Substitutions in a minibinder against an anti-restriction nuclease

The target is an anti-restriction nuclease from Caudoviricetes.

Target sequence: MFKDYPAQPGVSLDTIPAICLKTWDNIRVQRKIVCAANVFRLIDDEKIVIPASRHYSKIMGGLAKMLKEKGIIQTNIVAGDNQGFIDQFDDYHTREDAFIIAQHSGQPFDAERNGHNRELFSEGLY

Starting binder sequence: MYRSREEVLRAAERAMRAAAASGGEAEVERVFDRFQAYAERHFPHDARLLEQLRMIRFRVLQGE

Here is the predicted structure of the unmutated complex.
């Protein structure tokens, strides 16, 4: 028996994809996409996730440059699955998974502006 | 003036690199703002184009 916390009132969490749910113990909470995020590799090859309004926002660019120049990250270039999104739990999702999450959460999502039928772009959110 | 996303991107990169050489970061941002406004007006459903414009600014400001 689960305690369910949908993103929209009256939505059954049994009817949406598992990727849309964060589950622990007997609790299920529906995810919402918060913002873009890039994954960088530190010098020791561990990963860090840095969120921003967009993958190439002015703030992201300035921070990535500084971290690279200080020798903290291996490269300030990100591609593929390292360009994604975070949810309200700071969990990282690829563009494809975030696309599914955003479609089910009831949050504002502009499919036309997003322009891609399988991958989320920040333009789809704002 | 620009007929395709490819023409926009080529023009934007050329203009931003010229701006970096002559006017520094502030001029690059002014040029970027013009291309972003153009892309929003004429290609509002091309999220990839908008992202690529930001990527060009990123690369130019990194010195690449």
């Amino acid at each position: 028996m689960f305690k369910d916390y949908p993103a929209q009132p009256g939505v059954s969490l049994d009817t949406i994809p598992a990727i849309c749910l964060k589950t622990w113990d007997n609790i299920r909470v529906q995810r919402k996409i918060v913002c873009a995020a890039n994954v960088f590799r530190l010098i020791d090859d561990e990963k860090i996730v840095i969120p921003a309004s967009r993958h190439y926002s002015k703030i992201m660019g300035g921070l990535a440059k500084m971290l690279k120049e200080k020798g903290i990250i291996q490269t300030n270039i990100v591609a593929g699955d390292n360009q994604g999104f975070i949810d309200q739990f700071d969990d990282y999702h690829t563009r494809e998974d975030a696309f599914i999450i955003a479609q089910h959460s009831g949050q504002p999502f502009d499919a036309e502006r997003n322009g891609h039928n399988r991958e989320l772009f920040s333009e789809g959110l704002y | 003036m620009y007929r395709s996303r490819e023409e926009v991107l080529r023009a934007a990169e050329r203009a931003m690199r010229a701006a970096a050489a002559s006017g520094g970061e502030a001029e690059v941002e002014r040029v970027f703002d013009r291309f972003q406004a153009y892309a929003e007006r004429h290609f509002p459903h091309d999220a990839r184009l908008l992202e690529q414009l930001r990527m060009i600014r990123f690369r130019v400001l990194q010195g690449e």

Nothing here is measured in an assay; every structure and every effect on binding is a model's prediction.

1. The first step makes two swaps in the binder's third helix, A47R and E51Y, and comes out far behind the starting design in the prediction. Originally, A47 lies against target N114, F121 and E123, while E51 forms a salt bridge with target R95 and a hydrogen bond with target H55. The variant cannot be placed reliably. Crowding and the lost charge pair are both plausible causes. The starting design stays as the reference, the best design so far, on which each step is built.

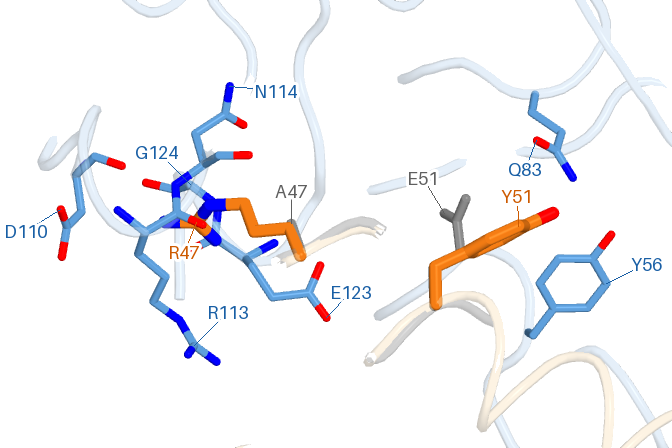
A47R and E51Y laid onto the reference pose near target Y56, N114 and E123, with old side chains gray, new ones orange and target residues blue. Dashes in these pictures mark polar contacts in a single prediction; the text follows the consensus of the predictions, so the two can differ.

2. Combining E40L in helix 2 with L61P in helix 3 is predicted to destabilize the complex. Leucine cannot keep the salt bridge from E40 to target R113, and the backbone hydrogen bond from position 61 to target K65 disappears. Binder Q62 also loses its bond to the backbone of target G61, perhaps because proline distorts the end of the helix. Neither swap is kept.

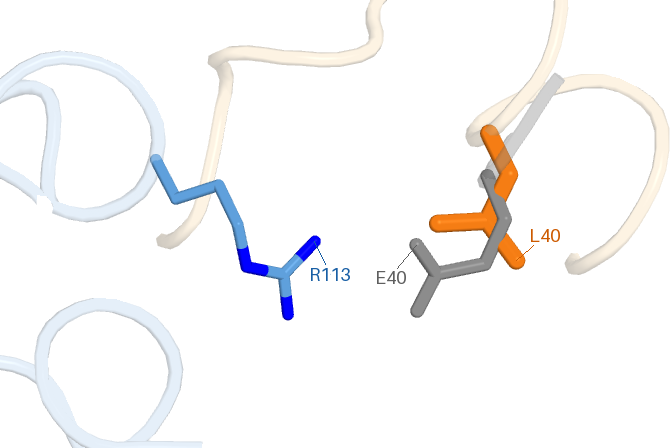
E40L beside target R113.

3. With R48L and R54D, both in helix 3, the design is expected to be a much weaker binder. In the reference, R48 rests on target F121, and binder R54 lies against target Y56 while pairing with target E123. No dependable pose emerges for the variant. Aspartate would put a negative charge near that glutamate, although its effect cannot be separated from that of R48L.

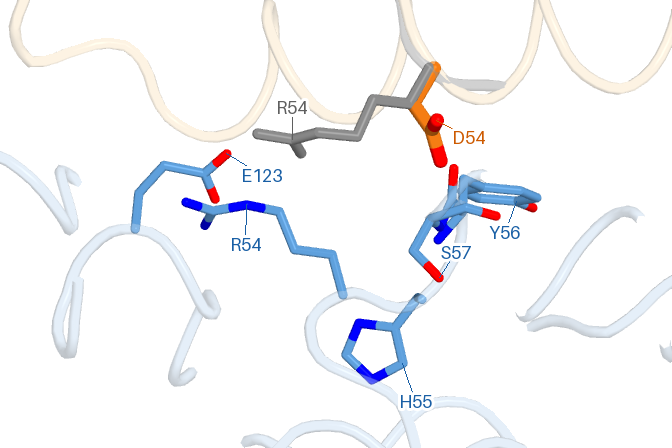
R54D laid onto the reference pose near target R54, Y56 and E123.

4. A47V alone falls far behind in the prediction. The alanine methyl group fits against target N114, F121 and E123, and with valine the model finds no convincing arrangement. Valine branches right next to the backbone and is less suited to a helix, so the site may be sensitive to shape as well as size.

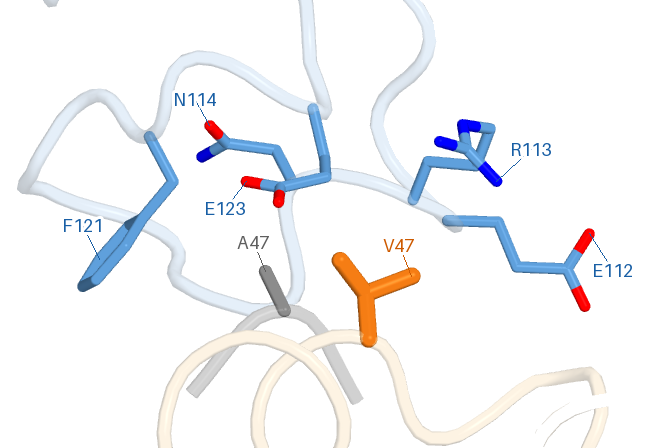
A47V among target E112, R113, N114, F121 and E123.

5. The swap R54K is predicted to destabilize the complex severely. Lysine keeps the positive charge that pairs with target E123, yet the binder's position becomes uncertain. Charge alone therefore seems insufficient. Arginine's flat guanidinium group offers several hydrogen bond donors and a broad face, which may let it engage target E123 and Y56 together despite the like charge of target R54 nearby.

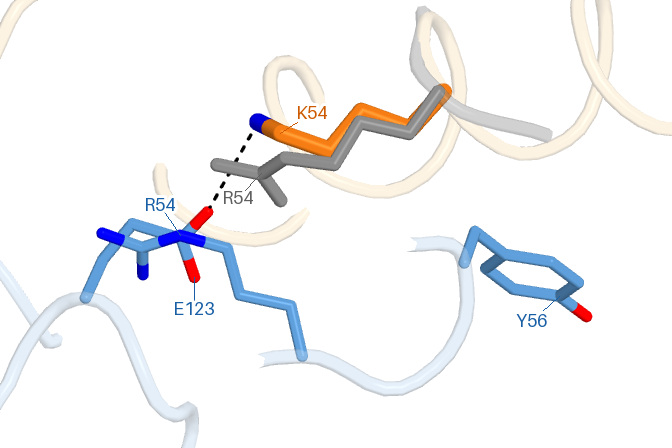
R54K with target R54, Y56 and E123.

6. R57E in helix 3, together with E64N at the C-terminus, gives what is expected to be a far weaker binder. In the reference, R57 hydrogen bonds to the backbone of target Y56 and lies along target K58, whereas E64 only grazes target N76. The variant has no trustworthy pose. Glutamate cannot donate that hydrogen bond, making R57E the likelier cause, though neither swap is tested alone.

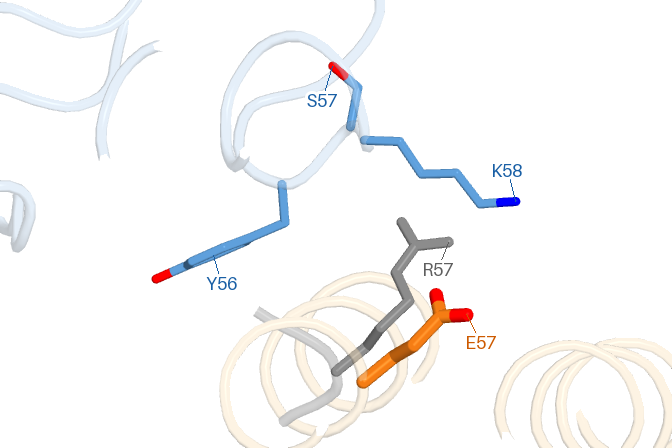
R57E next to target Y56, S57 and K58.

7. The helix 3 pair F58E and Q62M comes out behind in the prediction by a wide margin. The F58 ring normally covers target Y56, G61 and A64, and Q62 hydrogen bonds to target N76 and the backbone of target G61. The model cannot settle on a placement for the variant. A charge on a largely nonpolar patch and the removal of a hydrogen bonding amide could each contribute.

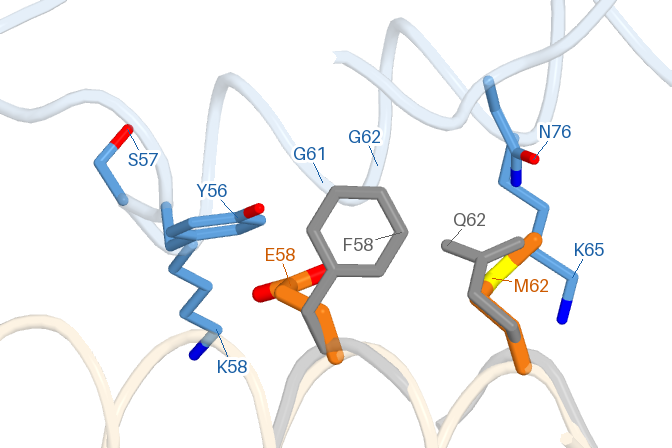
F58E and Q62M laid onto the reference pose near target Y56, G61, K65 and N76.

8. On its own, E51R is predicted to destabilize the complex. The arginine still touches target F121 and forms a new salt bridge with target E123, but gives up the glutamate's links to target R95, H55 and Y56. Binder E40 and P44 also lose their bonds to target R113. The new charge pair apparently does not repay these losses, which suggests that an acid suits this position better.

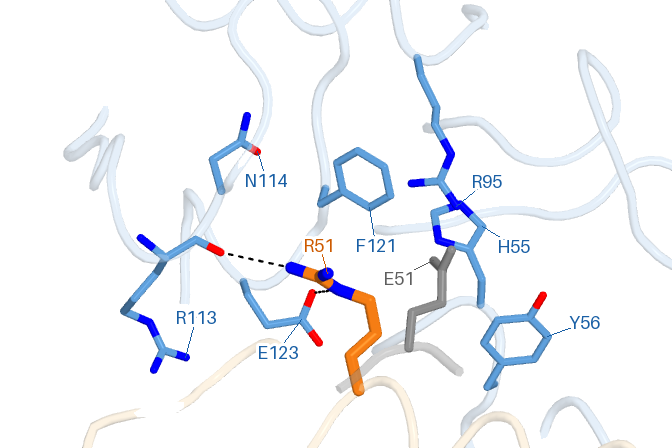
E51R with target H55, Y56, R95, F121 and E123.

9. L50N and L61N, both in helix 3, come out ahead in the prediction. N50 only brushes target E123, where leucine sat against it, and N61 preserves the backbone hydrogen bond to target K65. Elsewhere, binder R48 gains a salt bridge with target E119, binder R54 bonds to the backbone of target H55, and F58 reaches target I77, while some contacts with target K58, R113 and N114 lapse. The benefit may come from a subtle reseating of the helix and cannot be assigned to either swap. Both are carried forward in the new reference.

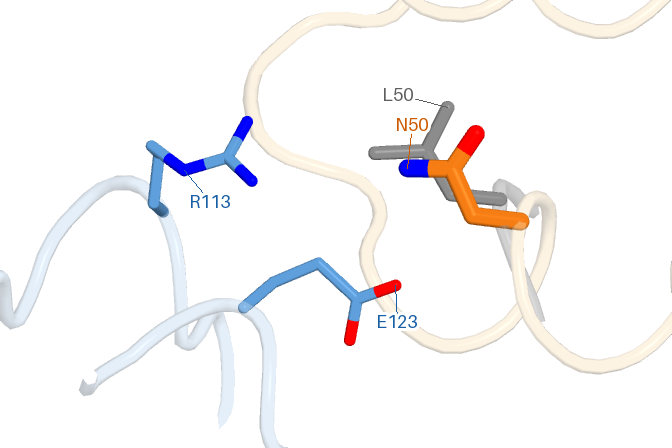
L50N near target R113 and E123.

10. Adding R48Y and R57L in helix 3 is predicted to destabilize the complex greatly. Tyrosine stays against target F121 but loses the salt bridge to target E119. Leucine makes no lasting contact, so the bond from position 57 to the backbone of target Y56 is gone. Binder R54 also loses hold of target H55 and Y56, suggesting that the disturbance spreads along the helix.

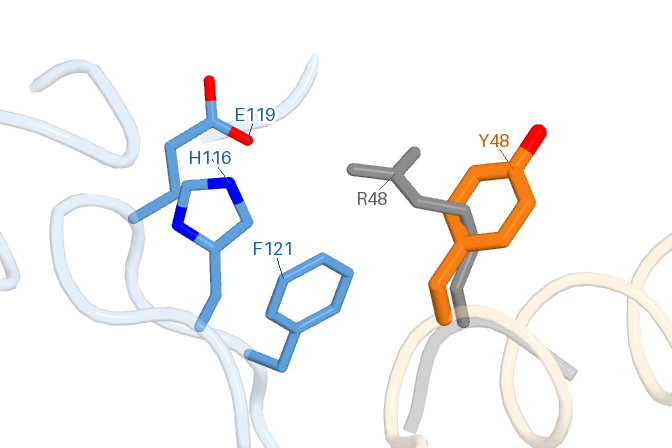
R48Y with target H116, E119 and F121.

11. A design carrying E51L and R54K is expected to be a much weaker binder than the reference. Leucine cannot form the salt bridge that E51 makes with target R95, and lysine replaces an arginine that now bonds to both target H55 and E123. No reliable structure of the complex results. Since R54K alone is very costly in step 5, this says little about leucine at position 51.

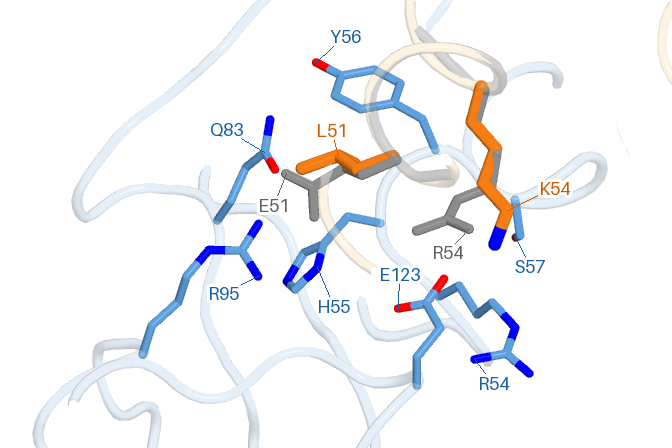
E51L and R54K laid onto the reference pose near target H55, Y56, R95 and E123.

12. N61R, near the end of helix 3, comes out behind in the prediction. The backbone hydrogen bond to target K65 gives way to glancing contacts with target K58, G62 and K65, and binder F58 and R59 both lose touch with target I77. A long, positive side chain near two target lysines may push this end of the helix away. N61 is retained.

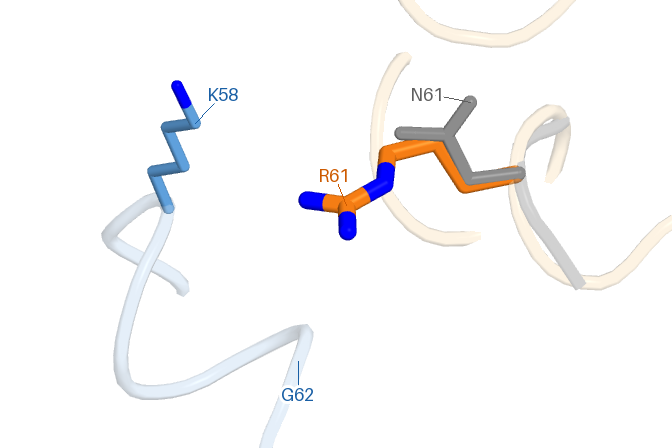
N61R beside target K58 and G62.

13. A47P, at the start of helix 3, is predicted to stabilize the complex. Proline keeps alanine's contacts with target F121 and E123 and adds target R113, N114 and G115, although the salt bridge from binder R48 to target E119 is lost. Proline is often well tolerated in the first turn of a helix. Its compact ring may fill this site and steady the backbone in a way that branched valine cannot. This design becomes the reference.

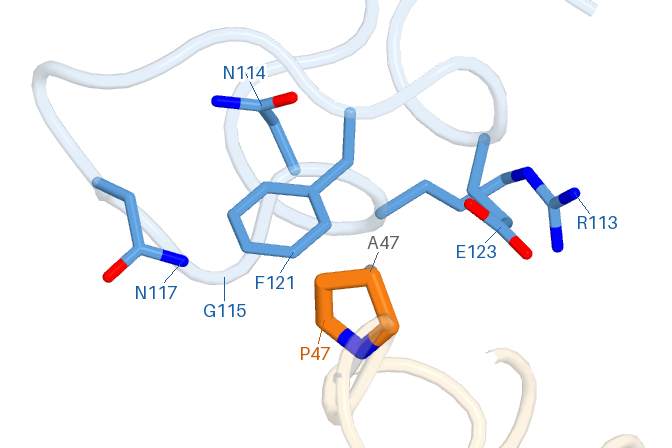
A47P among target R113, N114, G115, F121 and E123.

14. Q62N finishes about level with the reference in the prediction. The shorter amide keeps the hydrogen bond to target N76 but no longer leans on target K65, while binder H45 gains a hydrogen bond to target E112. Either amide appears adequate here, and Q62 stays.

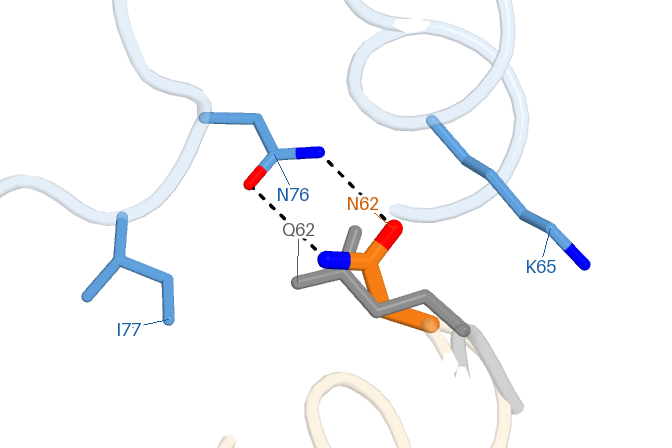
Q62N with target K65, N76 and I77.

15. S4T, in the binder's N-terminal loop, leaves predicted binding essentially unchanged. Neither serine nor threonine makes sustained contact with the target, consistent with a conservative change outside the interface. The swap is not carried forward.

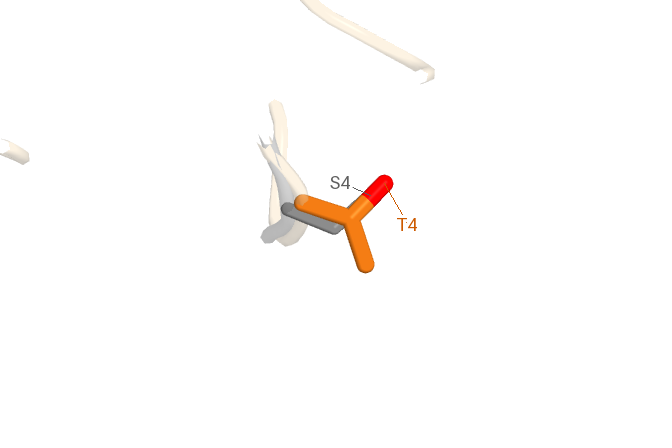
S4T, with no target residue close enough to be drawn.

16. With P47Y, the design is expected to be a far weaker binder. Tyrosine still touches target G115 and F121 but loses proline's contacts with target R113, N114 and E123. The aromatic ring is probably too large to settle into a site that accepts alanine and proline but disfavors even valine.

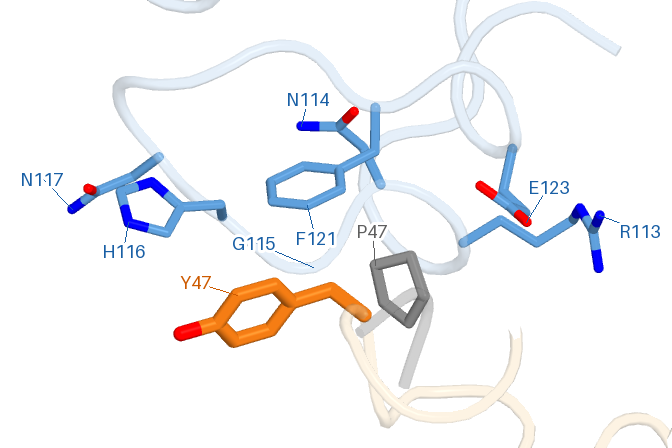
P47Y among target R113, N114, G115, F121 and E123.

17. P44G, in the loop before helix 3, is predicted to destabilize the complex sharply. P44 only skims target R113 and glycine makes no persistent contact, so direct interactions do not explain the size of the effect. Binder P47 loses target R113 and G115, while binder H45 takes up contact with that arginine. Glycine may loosen a loop that positions the start of the helix.

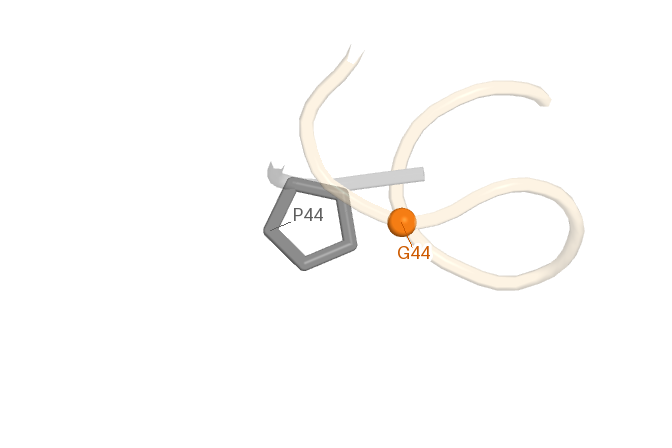
P44G, with no target residue near enough to appear.

18. R54F combined with N61E comes out far behind in the prediction. Phenylalanine can reproduce neither the salt bridge from binder R54 to target E123 nor its hydrogen bond to the backbone of target H55. The variant's placement is unresolved, so the fate of the bond from position 61 to target K65 is unknown. Step 5 makes the lost arginine a plausible cause, but N61E may also contribute.

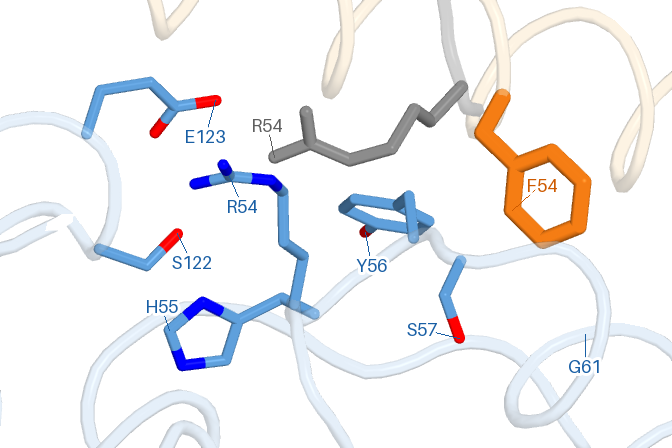
R54F with target R54, H55, Y56 and E123.

The best design overall is the reference from step 13, carrying A47P, L50N and L61N. It is expected to be a much stronger binder than the starting design, and its interface is predicted with confidence.

Final binder sequence: MYRSREEVLRAAERAMRAAAASGGEAEVERVFDRFQAYAERHFPHDPRLNEQLRMIRFRVNQGE

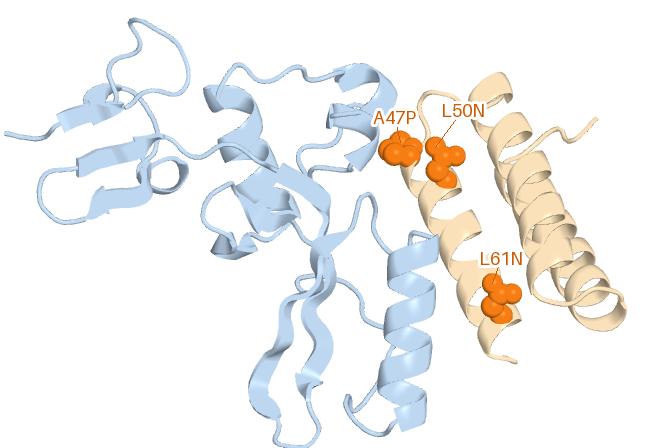
The final complex, with the target pale blue, the binder pale orange and the side chains changed by A47P, L50N and L61N as orange spheres.

The predictions favor a binder that meets this target mainly through helix 3. At its start, position 47 needs a compact residue, with proline the best of those tried against target R113 to G115, F121 and E123, and proline is preferred to glycine at loop position 44. In the middle, the model favors glutamate at 51 for target R95, and arginine at 54 for target H55, Y56 and E123. Further along, arginine at 57 bonds to the target backbone, and phenylalanine at 58 covers the patch around target Y56, G61, A64 and I77, though both are tested only in paired swaps. Binder M55 and R59 add contact with target I77, and binder E25 pairs with target K65, but none of these is varied. Asparagines at 50 and 61 are favored as a pair, and either amide at 62 reaches target N76. The predictions argue against branched or bulky residues at 47, a positive charge at 51 or 61, and replacing the arginine at 54, even with lysine.